# Reading a minibinder interface on a ryegrass protein

The target was Flowering-promoting factor 1-like protein 5 from Lolium, the ryegrass genus, and the binder was a 76-residue miniprotein.

Target sequence: MSAGGVWVFKNGTMELDHEAGTTKNALVYVPANETIRSLEMLERRLGSLGWERYYEDLAVVQLHKRDGSIDLISVPRDFSRLRSTHMYDIVVKNRDQFKVVDVPASGSTSSSTN

Starting binder: GVEGFFEDEDGTPFYLSAEDESADLNDPEIREAARRTARILREEYPDVRRVEVALARKINGRPVPVRVTIELPPPQ

Structure prediction before any mutation:
């Protein structure tokens, strides 16, 4: 699991940027302390924050706000492909509403601590 | 693609790039979004080195999605 660049999907998180030292990341909706586990959950919470669908196809869903901002949220339609780069983008655009947490994989070799 | 080095409000450099050459990295809105992203990541997630930011740039009144990569150098 933690050896040789294996991708692991757990708790709505994709793990592994590199073979060693990889941690799991999870996206948490802060007001409810709720780990986001599906696109439906993510969209529901983003919708309550004013995000609405802007574009979608078989690969991607994109959301925007109608407040004149140029910010988009762009996520894979297949939630299992959500990566930390998407999660950090969501957090930055929704301060105090989401956070990214590091979740150690089974075994210490996946820790982000050196 | 297009690319360049920029600085946040503290003078700390970060690197912007985009594969789509129509992404104007000198656009004030894109630069402000990138500066805000870099600042927040350095404050909240200091181990993060790279993020992909989705933006909708308005061209002729139509929003056009662009994806900008921000790379953050390691702390000095």
């Amino acid at each position: 699991m933690s050896a040789g660049g294996v991708w692991v999907f757990k708790n709505g998180t994709m793990e592994l940027d590199h073979e060693a030292g990889t941690t799991k990341n999870a996206l948490v909706y802060v007001p409810a302390n709720e780990t986001i586990r599906s696109l439906e959950m993510l969209e529901r919470r983003l919708g309550s924050l004013g995000w609405e669908r802007y574009y979608e196809d078989l690969a991607v869903v994109q959301l925007h706000k109608r407040d004149g901002s140029i910010d988009l949220i762009s996520v894979p339609r297949d939630f299992s492909r959500l990566r930390s780069t998407h999660m950090y983008d969501i957090v930055v655009k929704n301060r105090d509403q989401f956070k990214v947490v590091d979740v150690p994989a089974s075994g210490s070799t996946s820790s982000s601590t050196n | 693609g297009v690319e360049g080095f920029f600085e946040d409000e503290d003078g700390t450099p970060f690197y912007l790039s985009a594969e789509d050459e129509s992404a104007d990295l000198n656009d004030p809105e894109i630069r402000e979004a990138a500066r805000r992203t870099a600042r927040i990541l350095r404050e909240e997630y200091p181990d993060v080195r790279r993020v992909e930011v989705a933006l909708a740039r308005k061209i002729n009144g139509r929003p056009v999605p662009v994806r900008v990569t921000i790379e953050l150098p390691p702390p000095q």

The site combined a target helix bearing Y88, D89, V92 and K93, the adjoining R95, and a loop running from I70 to L72. The binder met it mainly with its first helix, the following loop and its third strand. All structures and binding outcomes here came from computer prediction, and none was measured.

Each mutant was built from, and compared with, the best binder so far, called the working design. Residues below belong to the binder unless marked as the target's.

## R57L

R57, on the third strand, had no steady contact with the target. The R57L mutant's predicted affinity rose above that of the starting binder, and it became the working design. Leucine only grazed target I70, while E43 gained a salt bridge to target R95 and E44 sat near the like-charged target D96. The benefit may have been largely indirect.

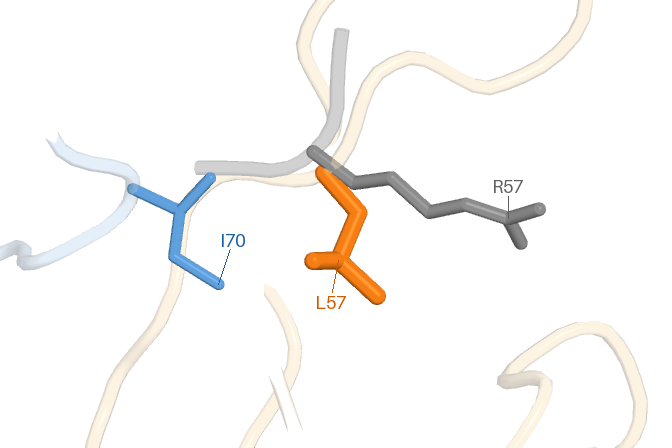
R57L beside target I70, with the old side chain in gray, the new one in orange and target residues in blue. The close-ups each come from a single predicted structure, whose polar contacts are dashed; the text goes by what most predictions agree on, which may be fewer bonds.

## R36K/P65W

R36, on the first helix, formed a salt bridge with target D71 and a hydrogen bond to the backbone of target V92. P65, on the fourth strand, brushed target Q62 and L72. The mutant's computed affinity was far lower, and the model could not place it reliably. Lysine's shorter reach or tryptophan's bulk could have been responsible.

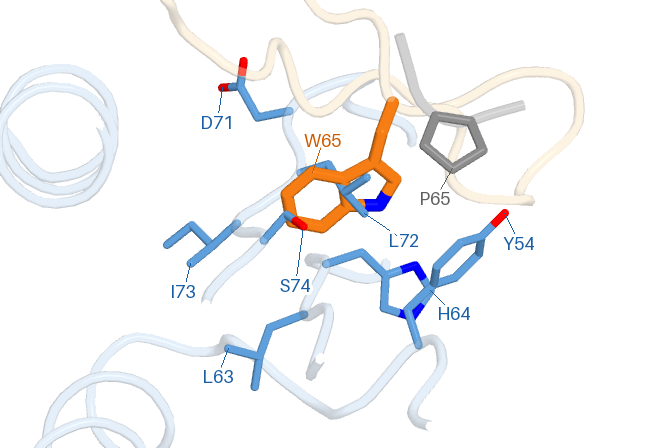
P65W overlaid on the working design's pose, near target Y54, D71, L72 and S74.

## E43D/E44D

Near the end of the first helix, E43 paired with target R95, and E44 lay close to target D96. Predicted recognition of the target improved, and both substitutions joined R57L in the working design. Both aspartates formed salt bridges with target R95, although D44 remained near target D96. The shorter side chains perhaps positioned their charges better, but neither substitution was tried alone.

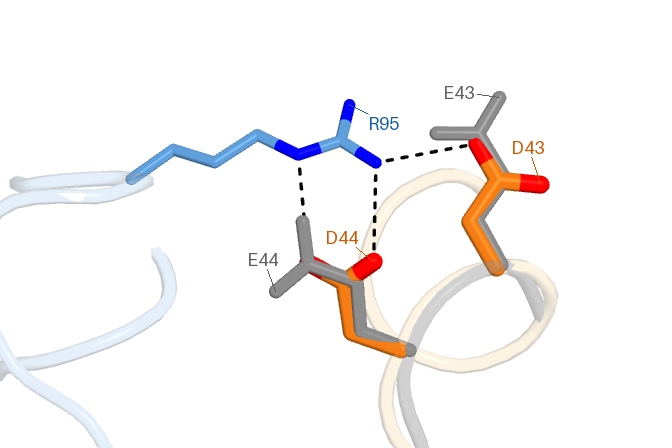
E43D/E44D at target R95, with the earlier binder overlaid on the new pose.

## V53S

V53, on the third strand, packed against target D89. Modelled binding after V53S was weaker. Serine hydrogen-bonded to target D89 and K93, but R36 lost its bond to the target backbone. The new bonds probably did not repay the loss of valine's packing and its preference for strands.

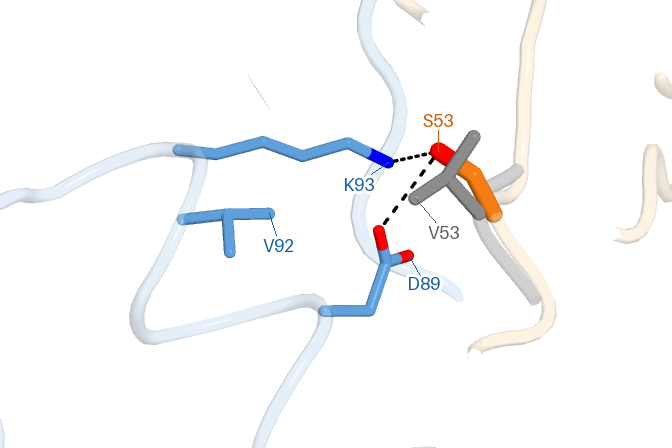
V53S beside target D89, V92 and K93.

## E29R/V53S

E29, on the first helix, rested on target I70, as V53 did on target D89. Predicted affinity fell below that of the working design. Arginine kept the contact with target I70, and serine again bonded to target D89 and K93. V53S alone had a similar outcome, so there was no sign that E29R rescued it.

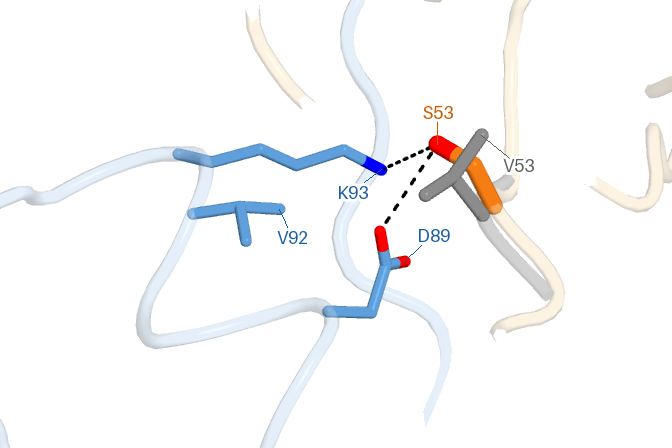
V53S in the double mutant, with target D89, V92 and K93.

## E29R/T37Q

This mutant changed two helix residues: E29, against target I70, and T37, against target V92. Its affinity appeared far lower in the prediction, with no dependable pose. Since the previous mutant had docked with E29R, T37Q was the likelier cause.

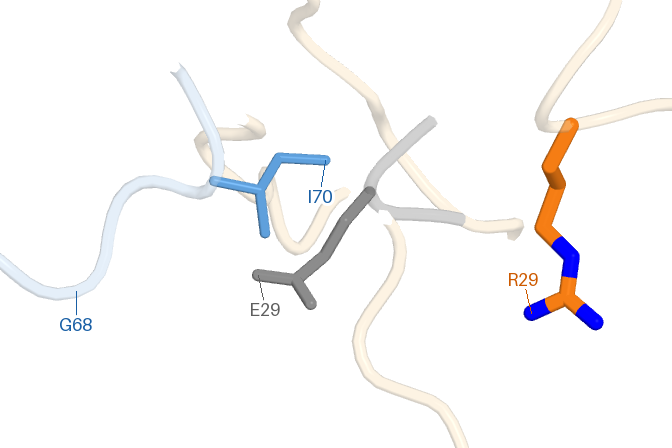
E29R overlaid on the working design's pose, near target G68 and I70.

## T37Q

Here T37, which lay against target V92, was replaced alone. Predicted recognition was far poorer, again without a reliable pose, so T37Q was enough to do the damage. A long, polar glutamine probably could not fit where compact threonine met the target's valine.

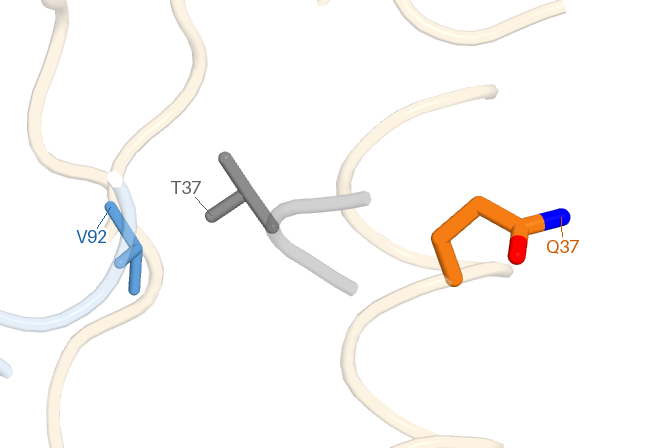
T37Q overlaid on the working design's pose, beside target V92.

## I30L

I30, on the first helix, made only glancing contact with target I70. Computed binding after I30L was about the same, and the substitution was not kept. Leucine touched just as lightly, while P65 gained packing on target L72 and P63 lost it on target Y54. This position seemed peripheral.

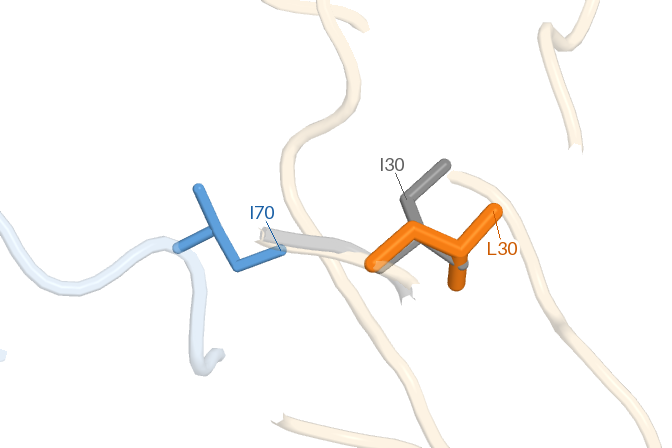
I30L beside target I70.

## R36Y

R36 paired with target D71, bonded to the backbone of target V92 and packed against target K93. The R36Y mutant's predicted affinity sank far below the working design's. Tyrosine found no steady partner, the binder shifted, and I40, D43 and D44 lost their hold on target R95. The arginine may have been anchoring the whole helix.

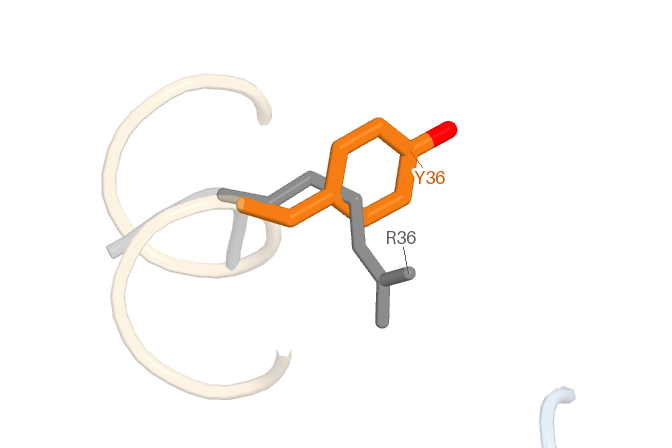
R36Y with the earlier binder overlaid on the new pose and no target residue close enough to draw.

## D43E/L72E

D43 formed a salt bridge with target R95, while the binder's L72, on the fourth strand, had no steady target contact. Modelled affinity appeared about unchanged, and neither substitution was kept. E43 preserved the bridge, and E72 made no lasting contact.

The pose shifted, with L41 and V53 gaining packing on the target helix, while V48 left target Y88 and A54 lost its backbone bond to target L72. These changes may have offset each other.

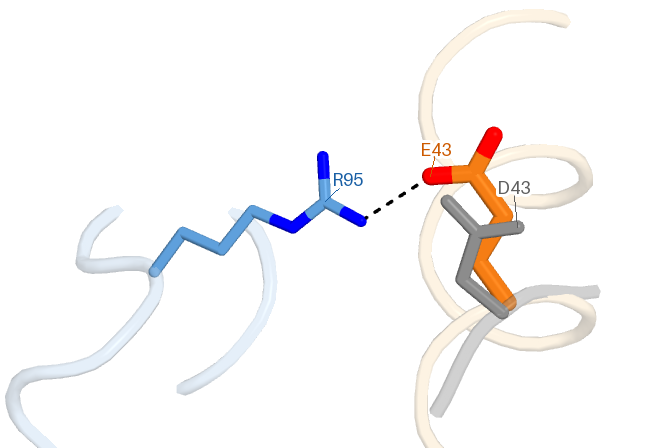
D43E beside target R95.

## I30V

I30, lightly touching target I70, was shortened to valine. Predicted recognition roughly equalled that of the working design, which stayed as it was. Valine still grazed target I70, and P65 gained packing on target L72. The similar aliphatic side chains tried here seemed interchangeable.

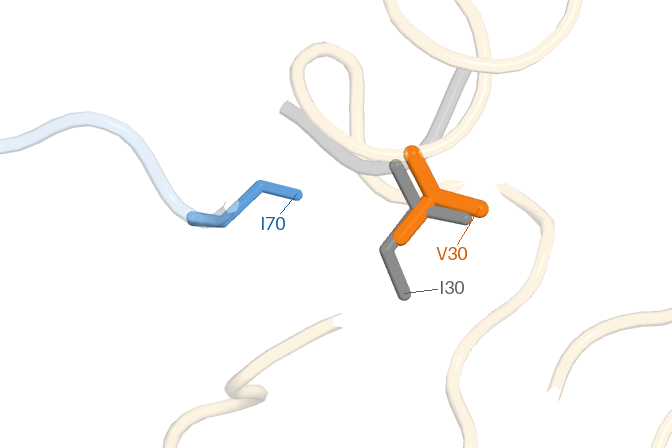
I30V beside target I70.

## E7P/L55M

E7, on the first strand, had no steady target contact, and L55, on the third, packed against target I70. Binding was predicted to be weaker. Methionine kept that packing and proline stayed clear of the target, so the contacts did not explain the drop. Proline may have strained its strand, or methionine may have fitted less snugly.

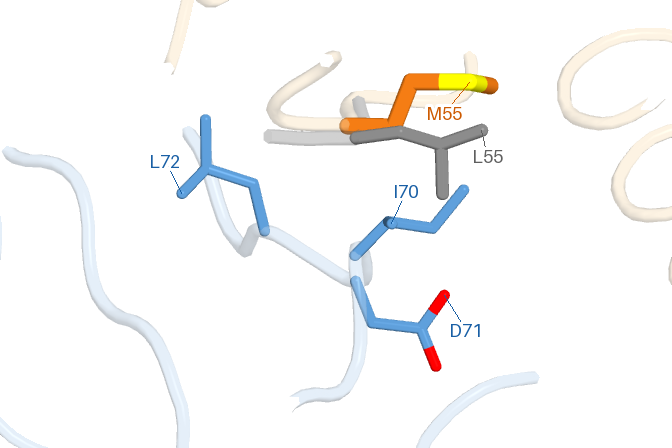
L55M beside target I70, D71 and L72.

## E19M/V48M

Both positions lay in loops, E19 without a steady target partner and V48 against target Y88. Computed affinity dropped below the working design's. M19 made no lasting contact and M48 still met target Y88, but R36 lost its bond to the target backbone. The longer residue at 48 might have nudged the helix, though the two effects were not separated.

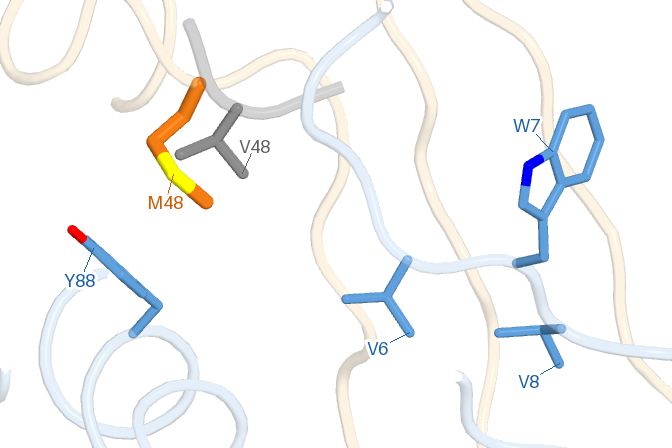
V48M among target V6, W7, V8 and Y88.

## R50Y

R50, on the third strand, packed against target W7 and shared a backbone hydrogen bond with it. The mutant's predicted affinity came out far lower. The binder adopted a different pose in which tyrosine had no steady contact. Tyrosine can make the same backbone bond, so its rigid ring or the lost charge was presumably the problem.

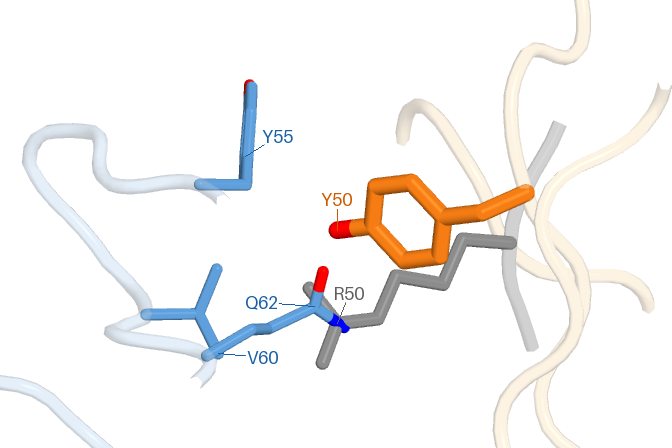
R50Y near target Y55, V60 and Q62, with the earlier binder overlaid on the new pose.

## D43L

D43, a salt-bridge partner of target R95, became leucine. Modelled recognition was far poorer. Leucine only brushed the target arginine, and R36 lost its bond to the target backbone. Since both aspartate and glutamate had served here, negative charge probably mattered more than length.

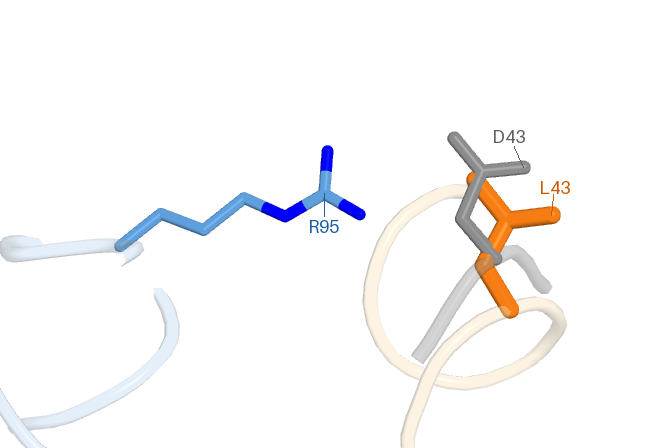
D43L beside target R95.

## R36M

R36, which touched target D71, V92 and K93, became methionine. Predicted binding was far weaker, and methionine made no steady contact. As with tyrosine, a large neutral side chain apparently could not replace arginine's charge and hydrogen bonding.

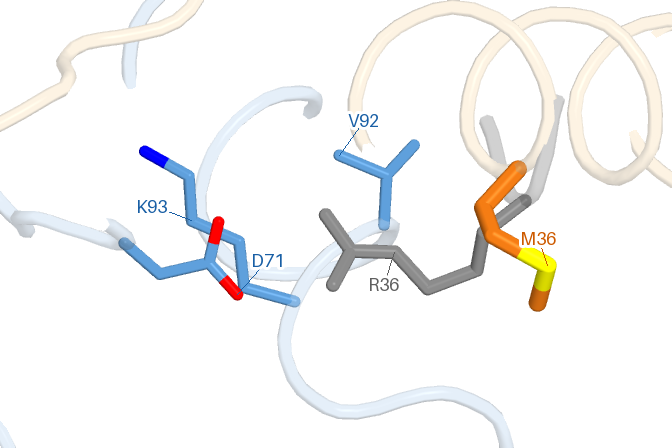
R36M with target D71, V92 and K93.

## A23V/T37Q

A23 sat in a loop with no steady target contact, and T37 packed against target V92. Computed affinity fell far below the working design's, and no trustworthy pose emerged. T37Q had done the same alone, and A23V evidently did not compensate.

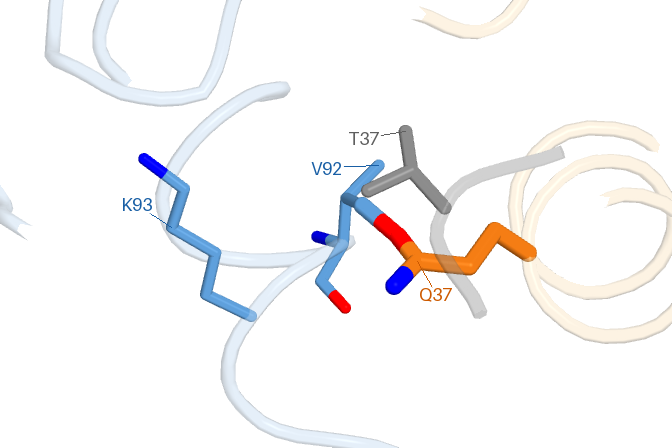
T37Q in the double mutant, beside target V92 and K93.

## Y45R/L55I

Y45, in the loop after the first helix, packed against target Y88 and V91 and hydrogen-bonded to the backbone of target V100. L55 lay against target I70. Affinity appeared far lower in the model.

R45 bonded to target Y88 and V100 but lost the ring's packing, and I55 left target I70 to graze target D89. The pose shifted, costing contacts at R36, V48 and A54. Lost packing at either position could have contributed.

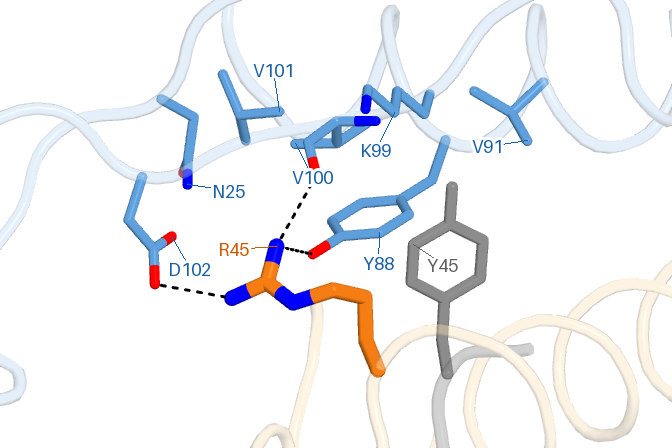
Y45R among target Y88, V91, K99 and V100.

## Y45W

Y45, with its ring on target Y88 and V91 and a hydrogen bond to target V100, became tryptophan. Predicted recognition was far poorer. Tryptophan kept the packing but not the hydrogen bond, and the binder shifted, with R36 and V48 losing contacts. Together with the arginine mutant, this suggested that the site needs both a ring of tyrosine's size and its hydroxyl.

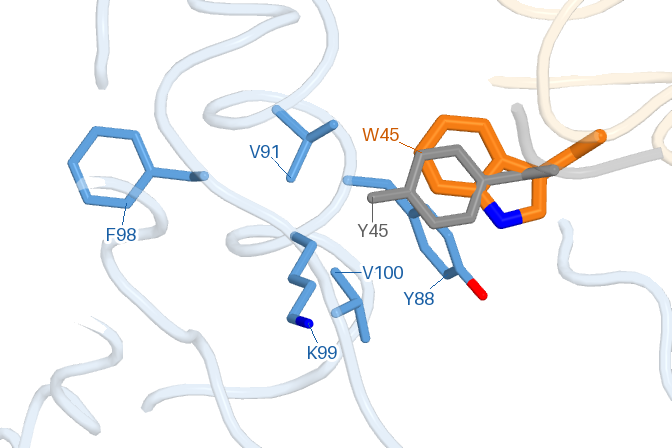
Y45W among target Y88, V91, F98 and V100.

## The final design

The best design was R57L/E43D/E44D, predicted to bind far better than the starting binder, with a confidently modelled interface.

Final binder: GVEGFFEDEDGTPFYLSAEDESADLNDPEIREAARRTARILRDDYPDVRRVEVALALKINGRPVPVRVTIELPPPQ

It also made contacts absent at the start. D47 shared a backbone bond with target F9, R49 and R50 did so with target W7, and P74 and P75 packed against target F9.

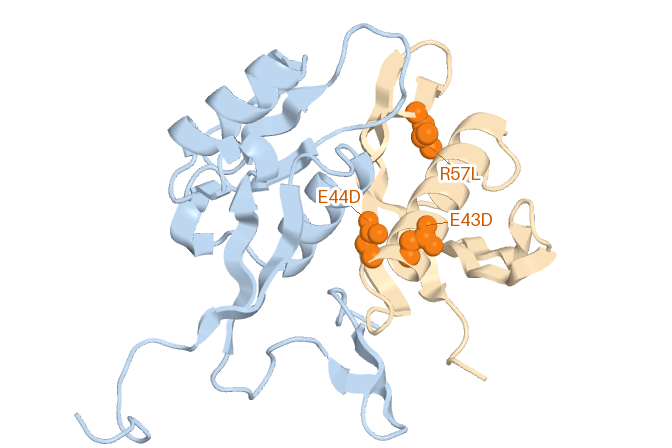
The final complex, with the target in pale blue, the binder in pale orange and the changed side chains as orange spheres.

## What this target wants

On the binder's helix, the predictions favored arginine at 36 to reach target D71 and the backbone of target V92, and compact threonine at 37 against target V92. They favored acids at 43 and 44 facing target R95, with the aspartate pair ahead of the glutamate pair. In the following loop, tyrosine at 45 supplied both packing on target Y88 and V91 and a hydrogen bond to target V100.

Along the third strand, they favored arginine at 50 against target W7, valine at 53 against target D89, and leucine over arginine at 57. V48 and L55 looked worth keeping, though they were changed only in double mutants. Position 30 accepted isoleucine, leucine or valine.

The predictions argued against neutral replacements at 36 or 43, glutamine at 37, tryptophan at 45, tyrosine at 50 and serine at 53, even though that serine added hydrogen bonds.